# Side-chain swaps in a minibinder for a Bacillales regulator

An isoleucine juts from a helix of the target, a putative transcriptional regulator from Bacillales. With a nearby phenylalanine, it forms a small hydrophobic patch amid charged side chains. A 92-residue minibinder lays its β-strands across this site.

Target sequence: MSFDYKPFFKTLIDKEVTREQIKKDLQLSPATMAKLAKGENISMSVVDKLCDYLKCEVEDIISHVKSNKE

Starting binder sequence: DELVADMEVTVPELGMELLIFMDKKGGFAVDAVANGVSMILRVDKNGNEKLIVNAAPGKEHKLDKVARDFLNVVRDLLPEIYKMQREALANQ

The predicted pose of the binder on its target:
């Protein structure tokens, strides 16, 4: 897996928006929220909605995990 | 911001999952969920706390208990949180 959504959760904290609030306001499915928490792929249309709602950039939602070579 | 240490904790007996973030400003922040209740806690370097809690529709009656359990979990985790904070600053 090459992408990490921890930036999204940090942005939620910075913007003082809970997971339940954004799920409700954007009508996100429980499956989408689970994918964000697990680091699974989400559509770019979802990313667009997250950025618009949070007034942020893609980098505030996703980071590329260049190295899993630990 | 530039340096982010994080910790993922699961408390199965409470159905609770926590993401804990530390940055170079000091203090820490937590995003957590349990039983349809979401929490954000920020604790600054001086120990001042800000807690935000929302319940999913139909779960409002669980809010007080989940928030209390969450704060107790965070309190029990403080030694590990401070350990990770020290380690993150040392690796800066």
């Amino acid at each position: 897996m090459s992408f990490d959504y921890k930036p999204f959760f940090k942005t939620l904290i910075d913007k003082e928006v809970t997971r339940e609030q954004i799920k409700k306001d954007l009508q996100l499915s429980p499956a989408t929220m689970a994918k964000l928490a697990k680091g699974e792929n989400i559509s770019m249309s979802v990313v667009d909605k997250l950025c618009d709602y949070l007034k942020c950039e893609v980098e505030d939602i996703i980071s590329h995990v260049k190295s899993n070579k630990e | 911001d530039e340096l982010v240490a994080d910790m993922e904790v699961t408390v199965p007996e409470l159905g609770m999952e926590l993401l804990i973030f530390m940055d170079k400003k000091g203090g820490f922040a937590v995003d957590a969920v349990a039983n349809g209740v979401s929490m954000i806690l920020r604790v600054d370097k001086n120990g001042n706390e800000k807690l935000i809690v929302n319940a999913a529709p139909g779960k409002e009656h669980k809010l007080d208990k989940v928030a209390r359990d969450f704060l107790n979990v965070v309190r029990d985790l403080l030694p590990e949180i401070y350990k990770m904070q020290r380690e993150a600053l040392a690796n800066q």

All structures and binding outcomes here come from computation, not measurement.

The target's patch consists of Ile13 and Phe9, with Lys6 and Lys10 on the same helix. A loop carrying Glu16, Val17 and Thr18 leads to Arg19, Glu20 and Gln21 on the next helix. Each step alters the parent sequence, meaning the best binder so far, and its swaps are carried forward only if they improve on it.

## Asp6 to Pro and Phe21 to Tyr

What happens when binder Asp6 becomes Pro and Phe21 becomes Tyr? The variant is a poorer predicted binder, with no reliable placement on the target. In the parent sequence, Asp6 on strand 1 forms a salt bridge with target Lys6, while Phe21 on strand 2 lies against target Lys6, Phe9, Lys10 and Ile13. Proline may distort the strand, or the added hydroxyl may fit badly.

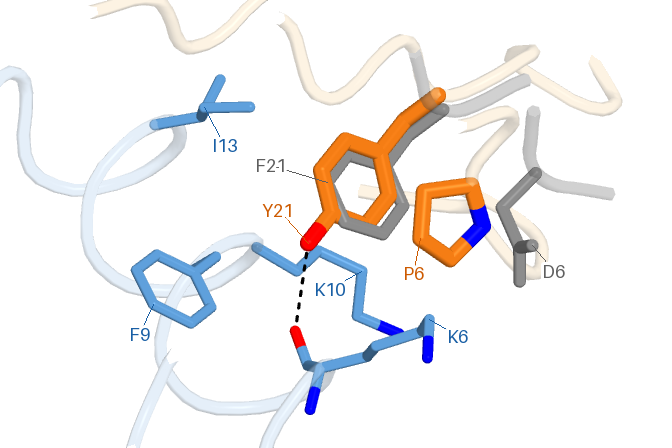
Phe21 to Tyr and Asp6 to Pro, with old side chains gray, new ones orange, and target Lys6, Phe9, Lys10 and Ile13 blue. The close-ups each come from a single predicted structure, whose polar contacts are dashed; the text counts only contacts that most of the models share.

## Glu8 to Asp, Leu19 to Gln and Ala29 to Ile

How does the binder fare with Glu8 to Asp, Leu19 to Gln and Ala29 to Ile? It is far inferior by the score, and its position becomes uncertain. Beforehand, Glu8 pairs with target Lys6, Leu19 touches target Phe9, and Ala29 meets target Ile13. Polar glutamine or bulky isoleucine could spoil the hydrophobic fit, but their effects cannot be separated.

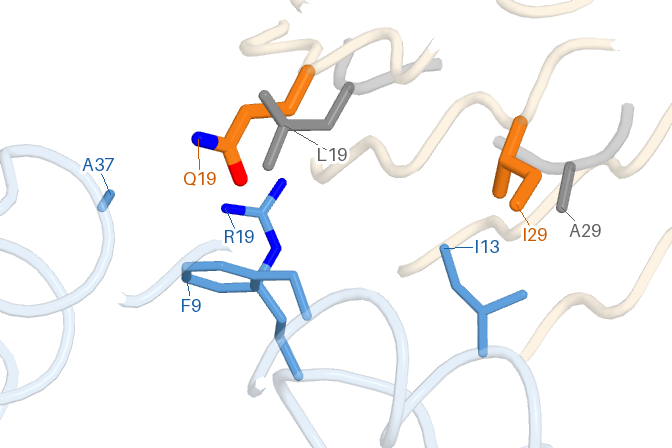
Leu19 to Gln and Ala29 to Ile, with target Phe9, Ile13, Arg19 and Ala37.

## Asp6 to Tyr

What does Asp6 to Tyr do alone? Predicted binding is about the same, so Asp6 stays. Tyrosine rests against target Lys6 without the salt bridge, and binder Ser38 gains contact with target Arg19. The charge pair appears replaceable.

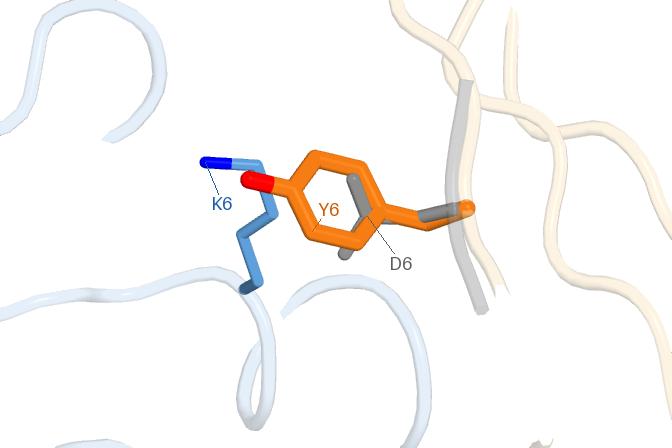
Asp6 to Tyr beside target Lys6.

## Ala29 to Leu and Asp31 to Tyr

What follows from Ala29 to Leu and Asp31 to Tyr, both on strand 3? The result is a much poorer predicted binder with no dependable bound structure. Both original residues touch target Ile13, and Asp31 also forms a salt bridge with target Arg19. The swaps remove that charge and may crowd the patch.

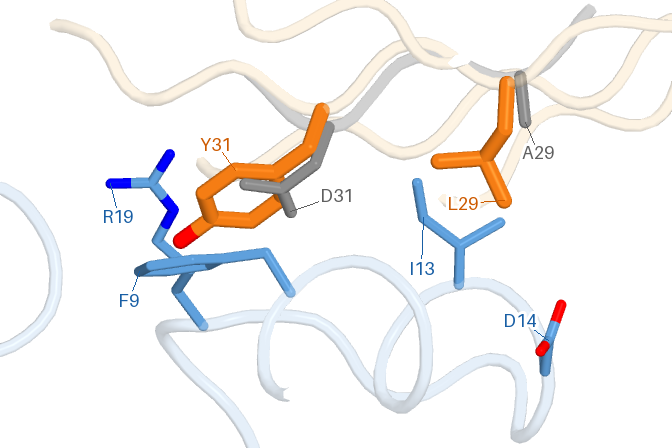
Asp31 to Tyr and Ala29 to Leu, overlaid on the earlier design's pose, with target Phe9, Ile13, Asp14 and Arg19.

## Phe21 to His, Lys50 to Asn and Ala56 to Ser

Where do Phe21 to His, Lys50 to Asn and Ala56 to Ser leave the design? By the score it is far inferior, and how it docks is unclear. Histidine puts a more polar ring where Phe21 covers the patch, and asparagine cannot reproduce the salt bridge from Lys50 to target Glu16. Serine adds a hydroxyl where Ala56 meets target Glu20. Any of these could contribute.

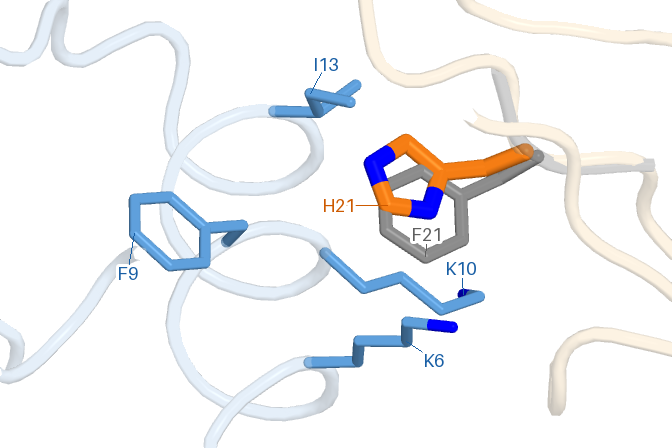
Phe21 to His, overlaid on the earlier design's pose, with target Lys6, Phe9, Lys10 and Ile13.

## Ser38 to Asp and Lys50 to Gln

What is the effect of Ser38 to Asp with Lys50 to Gln? Predicted binding is much poorer, and no trustworthy complex emerges. Ser38, on strand 4, hydrogen-bonds to the backbone of target Glu20, whose acidic side chain may repel an aspartate. Glutamine also removes the positive charge facing target Glu16.

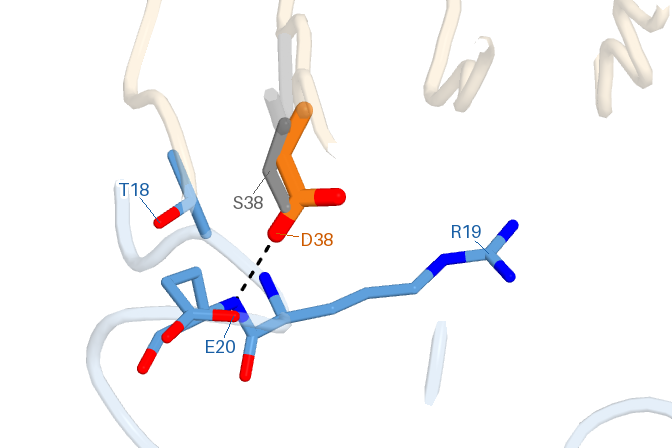
Ser38 to Asp near target Thr18, Arg19 and Glu20.

## Glu8 to Asp and Asn54 to Gln

How do Glu8 to Asp and Asn54 to Gln perform together? They give a better predicted binder, which becomes the parent sequence. Asp8 keeps the salt bridge to target Lys6. On strand 5, Gln54 retains asparagine's hydrogen bond to target Thr18, adds another to target Gln21, and touches target Glu20. Binder Leu3 also meets target Lys10. The longer amide's reach is a plausible explanation, although neither swap is tested alone.

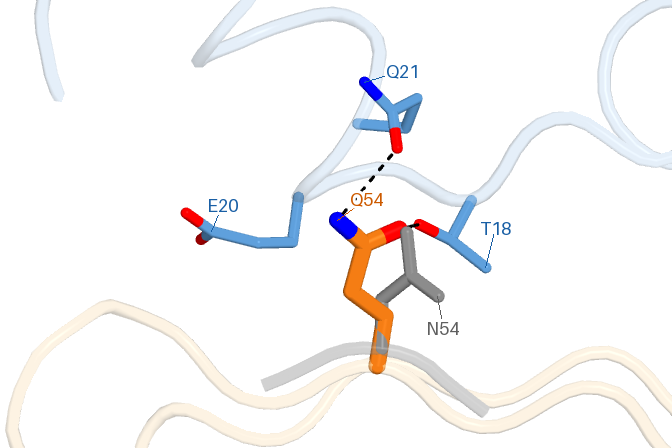
Asn54 to Gln with target Thr18, Glu20 and Gln21.

## Asp31 to Val and Ala56 to Gly

What comes of Asp31 to Val plus Ala56 to Gly? This pair is far inferior by the score and leaves the binding geometry unresolved. Valine cannot replace aspartate's salt bridge to target Arg19. Glycine removes the methyl group resting on target Glu20 and may loosen the binder's loop.

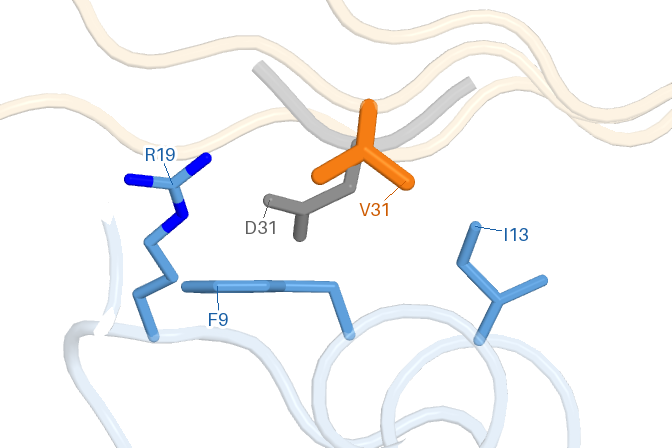
Asp31 to Val, overlaid on the earlier design's pose, with target Phe9, Ile13 and Arg19.

## Leu3 to Arg, Phe21 to Ala and Gln54 to Val

How does the design respond to Leu3 to Arg, Phe21 to Ala and Gln54 to Val? It becomes a far poorer predicted binder that cannot be placed with confidence. Arginine brings a like charge toward target Lys10, alanine strips the ring from the patch, and valine's side chain cannot hydrogen-bond to target Thr18 or Gln21. Each is a possible cause.

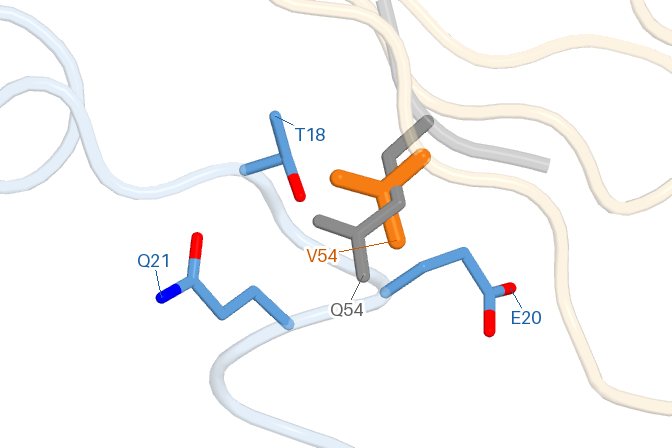
Gln54 to Val with target Thr18, Glu20 and Gln21.

## Leu19 to Tyr

What if the only swap is Leu19 to Tyr, on strand 2? The variant is far inferior by the score. Tyrosine keeps leucine's contact with target Phe9 and adds a hydrogen bond to the backbone of target Ala37, so the contacts do not explain the loss. The larger, rigid ring may simply fit less well.

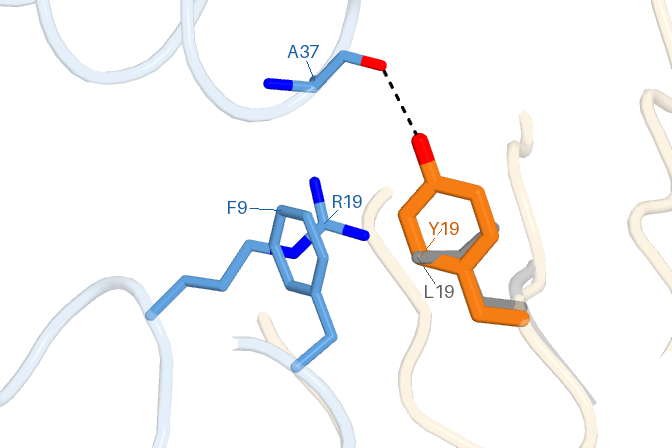
Leu19 to Tyr with target Phe9, Arg19 and Ala37.

## Arg42 to Lys

How does Arg42 to Lys, on strand 4, compare? Lysine is superior by the score and joins the parent sequence. Either residue lies against target Ile13 and forms a salt bridge with target Glu16, as suits a hydrocarbon stem with a positive tip. The unchanged contacts leave the preference unexplained.

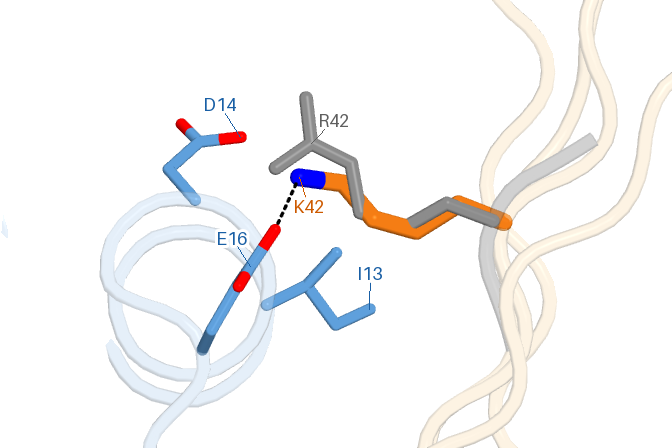
Arg42 to Lys with target Ile13, Asp14 and Glu16.

## Asp6 to Tyr and Asp31 to Trp

What happens when Asp6 to Tyr accompanies Asp31 to Trp? A much poorer predicted binder results. Trp31 touches target Phe9, Leu12 and Arg19 but gives up target Ile13. The salt bridges of both aspartates vanish, and binder Leu3 leaves target Lys10. Since Tyr6 alone makes little difference in an earlier parent sequence, tryptophan is the likelier cause.

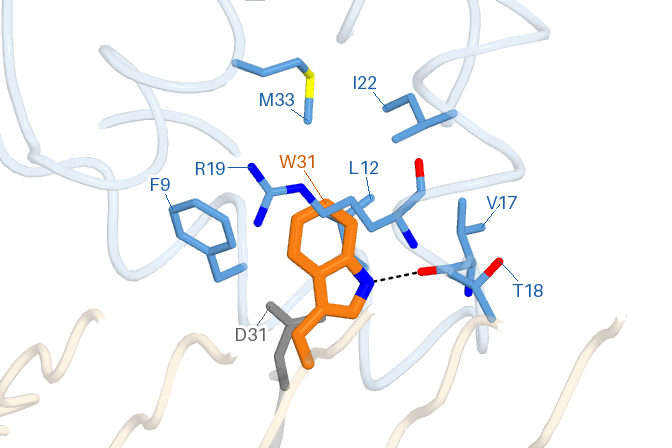
Asp31 to Trp among target residues including Phe9, Leu12 and Arg19.

## Ser38 to Tyr

What does Ser38 to Tyr bring? By the score, the design is far inferior. The ring lies against target Arg19 and Glu20, but serine's hydrogen bond to the Glu20 backbone is gone. Binder Leu3 and Val33 lose touch with target Lys10 and Arg19, respectively, although Gln54 gains a hydrogen bond to the backbone of target Gln21. A small hydroxyl side chain probably allows a better fit.

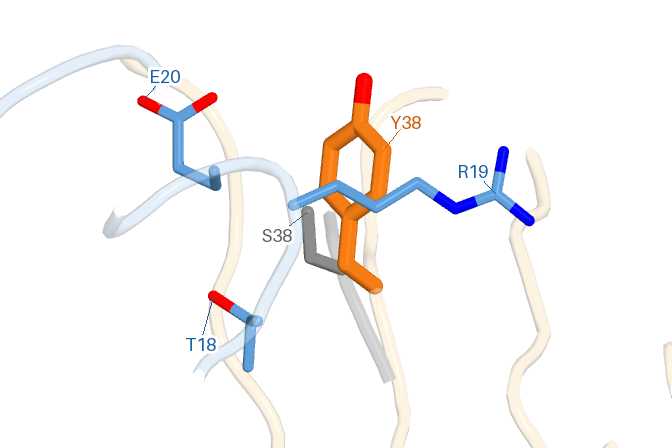
Ser38 to Tyr with target Thr18, Arg19 and Glu20.

## Asp1 to Ser, Asp31 to Asn and Val53 to Ala

Where do Asp1 to Ser, Asp31 to Asn and Val53 to Ala lead? The design is a better predicted binder, and all three swaps are carried forward. Asn31 stays against target Ile13 and trades the salt bridge with target Arg19 for hydrogen bonds, including one from its own backbone. It also touches target Phe9 and hydrogen-bonds to that residue's backbone, while binder Ser38 gains contact with target Arg19.

An amide can donate hydrogen bonds where a carboxylate cannot, which may explain the gain. Binder positions 1 and 53 make no lasting target contact before or after, but could act indirectly.

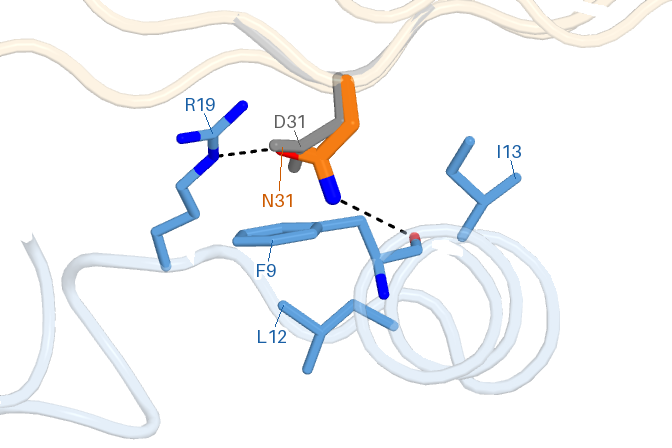
Asp31 to Asn with target Phe9, Leu12, Ile13 and Arg19.

## Asp6 to Thr, Gln54 to His and Pro57 to Lys

What do Asp6 to Thr, Gln54 to His and Pro57 to Lys do together? The variant is roughly level by the score and is not kept. Thr6 only grazes target Lys6, and Lys57 loses proline's faint contact with target Glu20. His54 still touches target Thr18, Glu20 and Gln21 but hydrogen-bonds only to Thr18, which binder Ile52 now also meets. Small gains and losses may cancel.

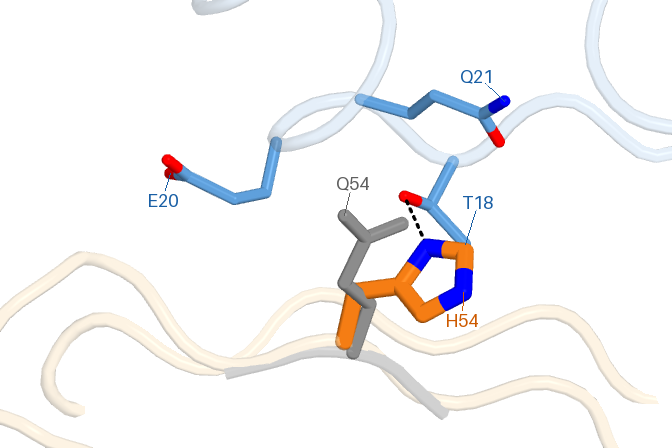
Gln54 to His with target Thr18, Glu20 and Gln21.

## Gln54 to Tyr

How does Gln54 to Tyr fare by itself? Predicted binding hardly changes, and glutamine stays. Tyrosine covers target Thr18, Glu20 and Gln21 without glutamine's hydrogen bonds. Binder Ser38 gains hydrogen bonds to target Thr18 and the Arg19 backbone, and binder Pro57 reaches target Lys24, perhaps compensating.

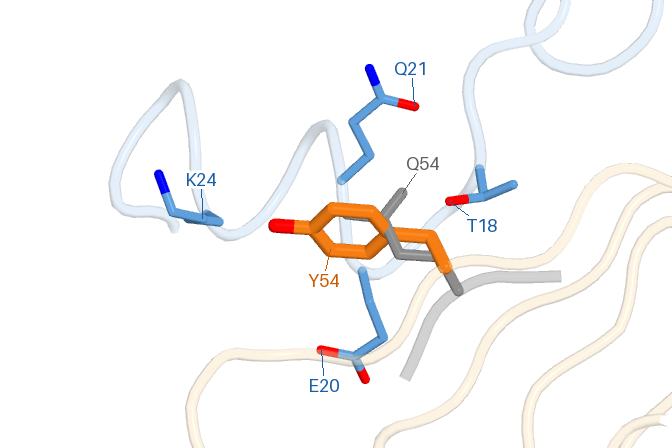
Gln54 to Tyr with target Thr18, Glu20, Gln21 and Lys24.

## Leu19 to Tyr and Phe21 to Tyr

What results from pairing Leu19 to Tyr with Phe21 to Tyr? The combination is inferior by the score. Tyr19 still meets target Phe9, but Tyr21 keeps only target Lys10 and Ile13, losing Lys6 and Phe9. Binder Asp6 also stops resting against target Lys6. Reduced coverage of the helix may matter, though Tyr19 is already unfavorable alone in an earlier parent sequence.

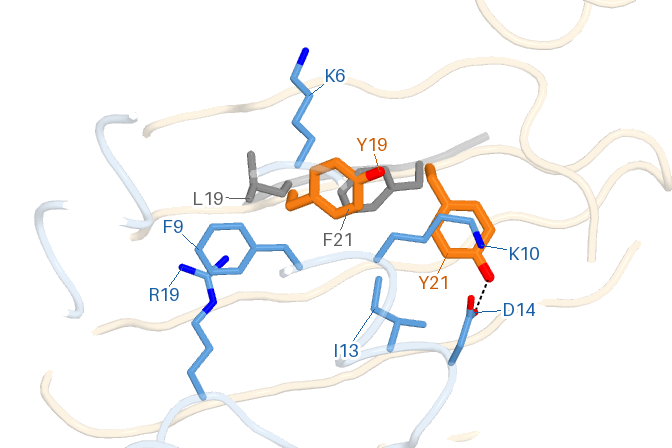
Phe21 to Tyr and Leu19 to Tyr with target residues including Lys6, Phe9, Lys10 and Ile13.

## Pro57 to Arg

What is the effect of Pro57 to Arg, in a binder loop? It makes a comparable predicted binder, so proline remains. Both residues merely brush target Glu20, suggesting that this position is too peripheral for the added charge to help.

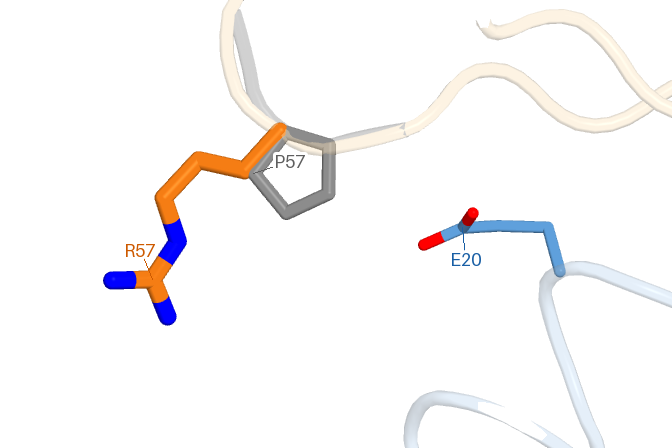
Pro57 to Arg near target Glu20.

## Asn31 to Met and Ser38 to Asn

How do Asn31 to Met and Ser38 to Asn turn out? Predicted binding is far poorer. Met31 lies against target Phe9, Leu12, Ile13 and Arg19 but makes none of asparagine's hydrogen bonds. Asn38 touches target Glu20 without bonding to its backbone and loses target Arg19. The missing hydrogen bonds probably matter, though either swap could dominate.

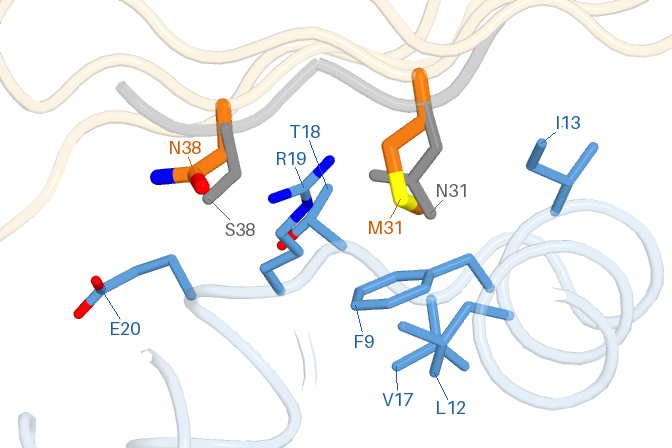
Asn31 to Met and Ser38 to Asn with target residues including Phe9, Ile13, Arg19 and Glu20.

## The resulting design and what the target wants

The best design comes from the step combining Asp1 to Ser, Asp31 to Asn and Val53 to Ala, and it inherits Glu8 to Asp, Asn54 to Gln and Arg42 to Lys. It is a far better predicted binder than the start, with a confidently modelled interface.

Final binder sequence: SELVADMDVTVPELGMELLIFMDKKGGFAVNAVANGVSMILKVDKNGNEKLIAQAAPGKEHKLDKVARDFLNVVRDLLPEIYKMQREALANQ

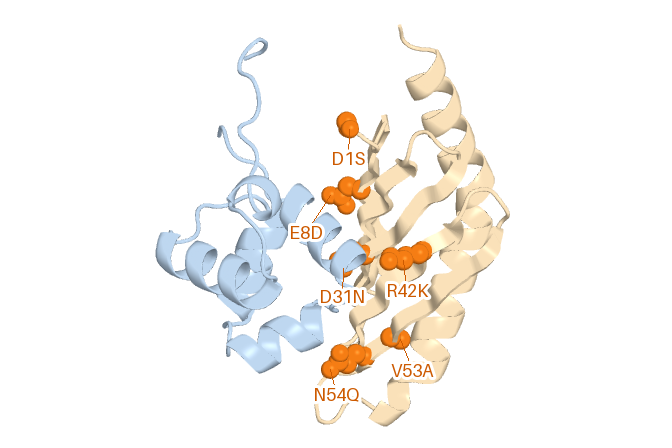
The whole final complex, with the target pale blue, the binder pale orange, and side chains that differ from the start as orange spheres.

The predictions favor a closely fitted hydrophobic surface over target Phe9 and Ile13, supplied by binder Leu19, Phe21, Ala29 and Ile40. This suggests an aliphatic residue at 19, a nonpolar ring at 21 and a small side chain at 29, although only position 19 is tested alone and Ile40 is never varied.

Beside the patch, they favor compact polar residues that reach the target's backbone: binder Asn31 for target Phe9, with further bonds to target Arg19, and binder Ser38 for target Glu20. Binder Lys42 and Lys50 provide positive charge around target Glu16. At binder position 54, glutamine, histidine and tyrosine all span target Thr18, Glu20 and Gln21 and fare similarly, while positions 6 and 57 tolerate some variety.

On the binder, the predictions argue most directly against tyrosine at 19 or 38. Combined swaps also suggest avoiding proline at 6, replacement of Phe21, bulk at 29, hydrophobic or aromatic residues at 31, aspartate or asparagine at 38, and loss of the charge at 50.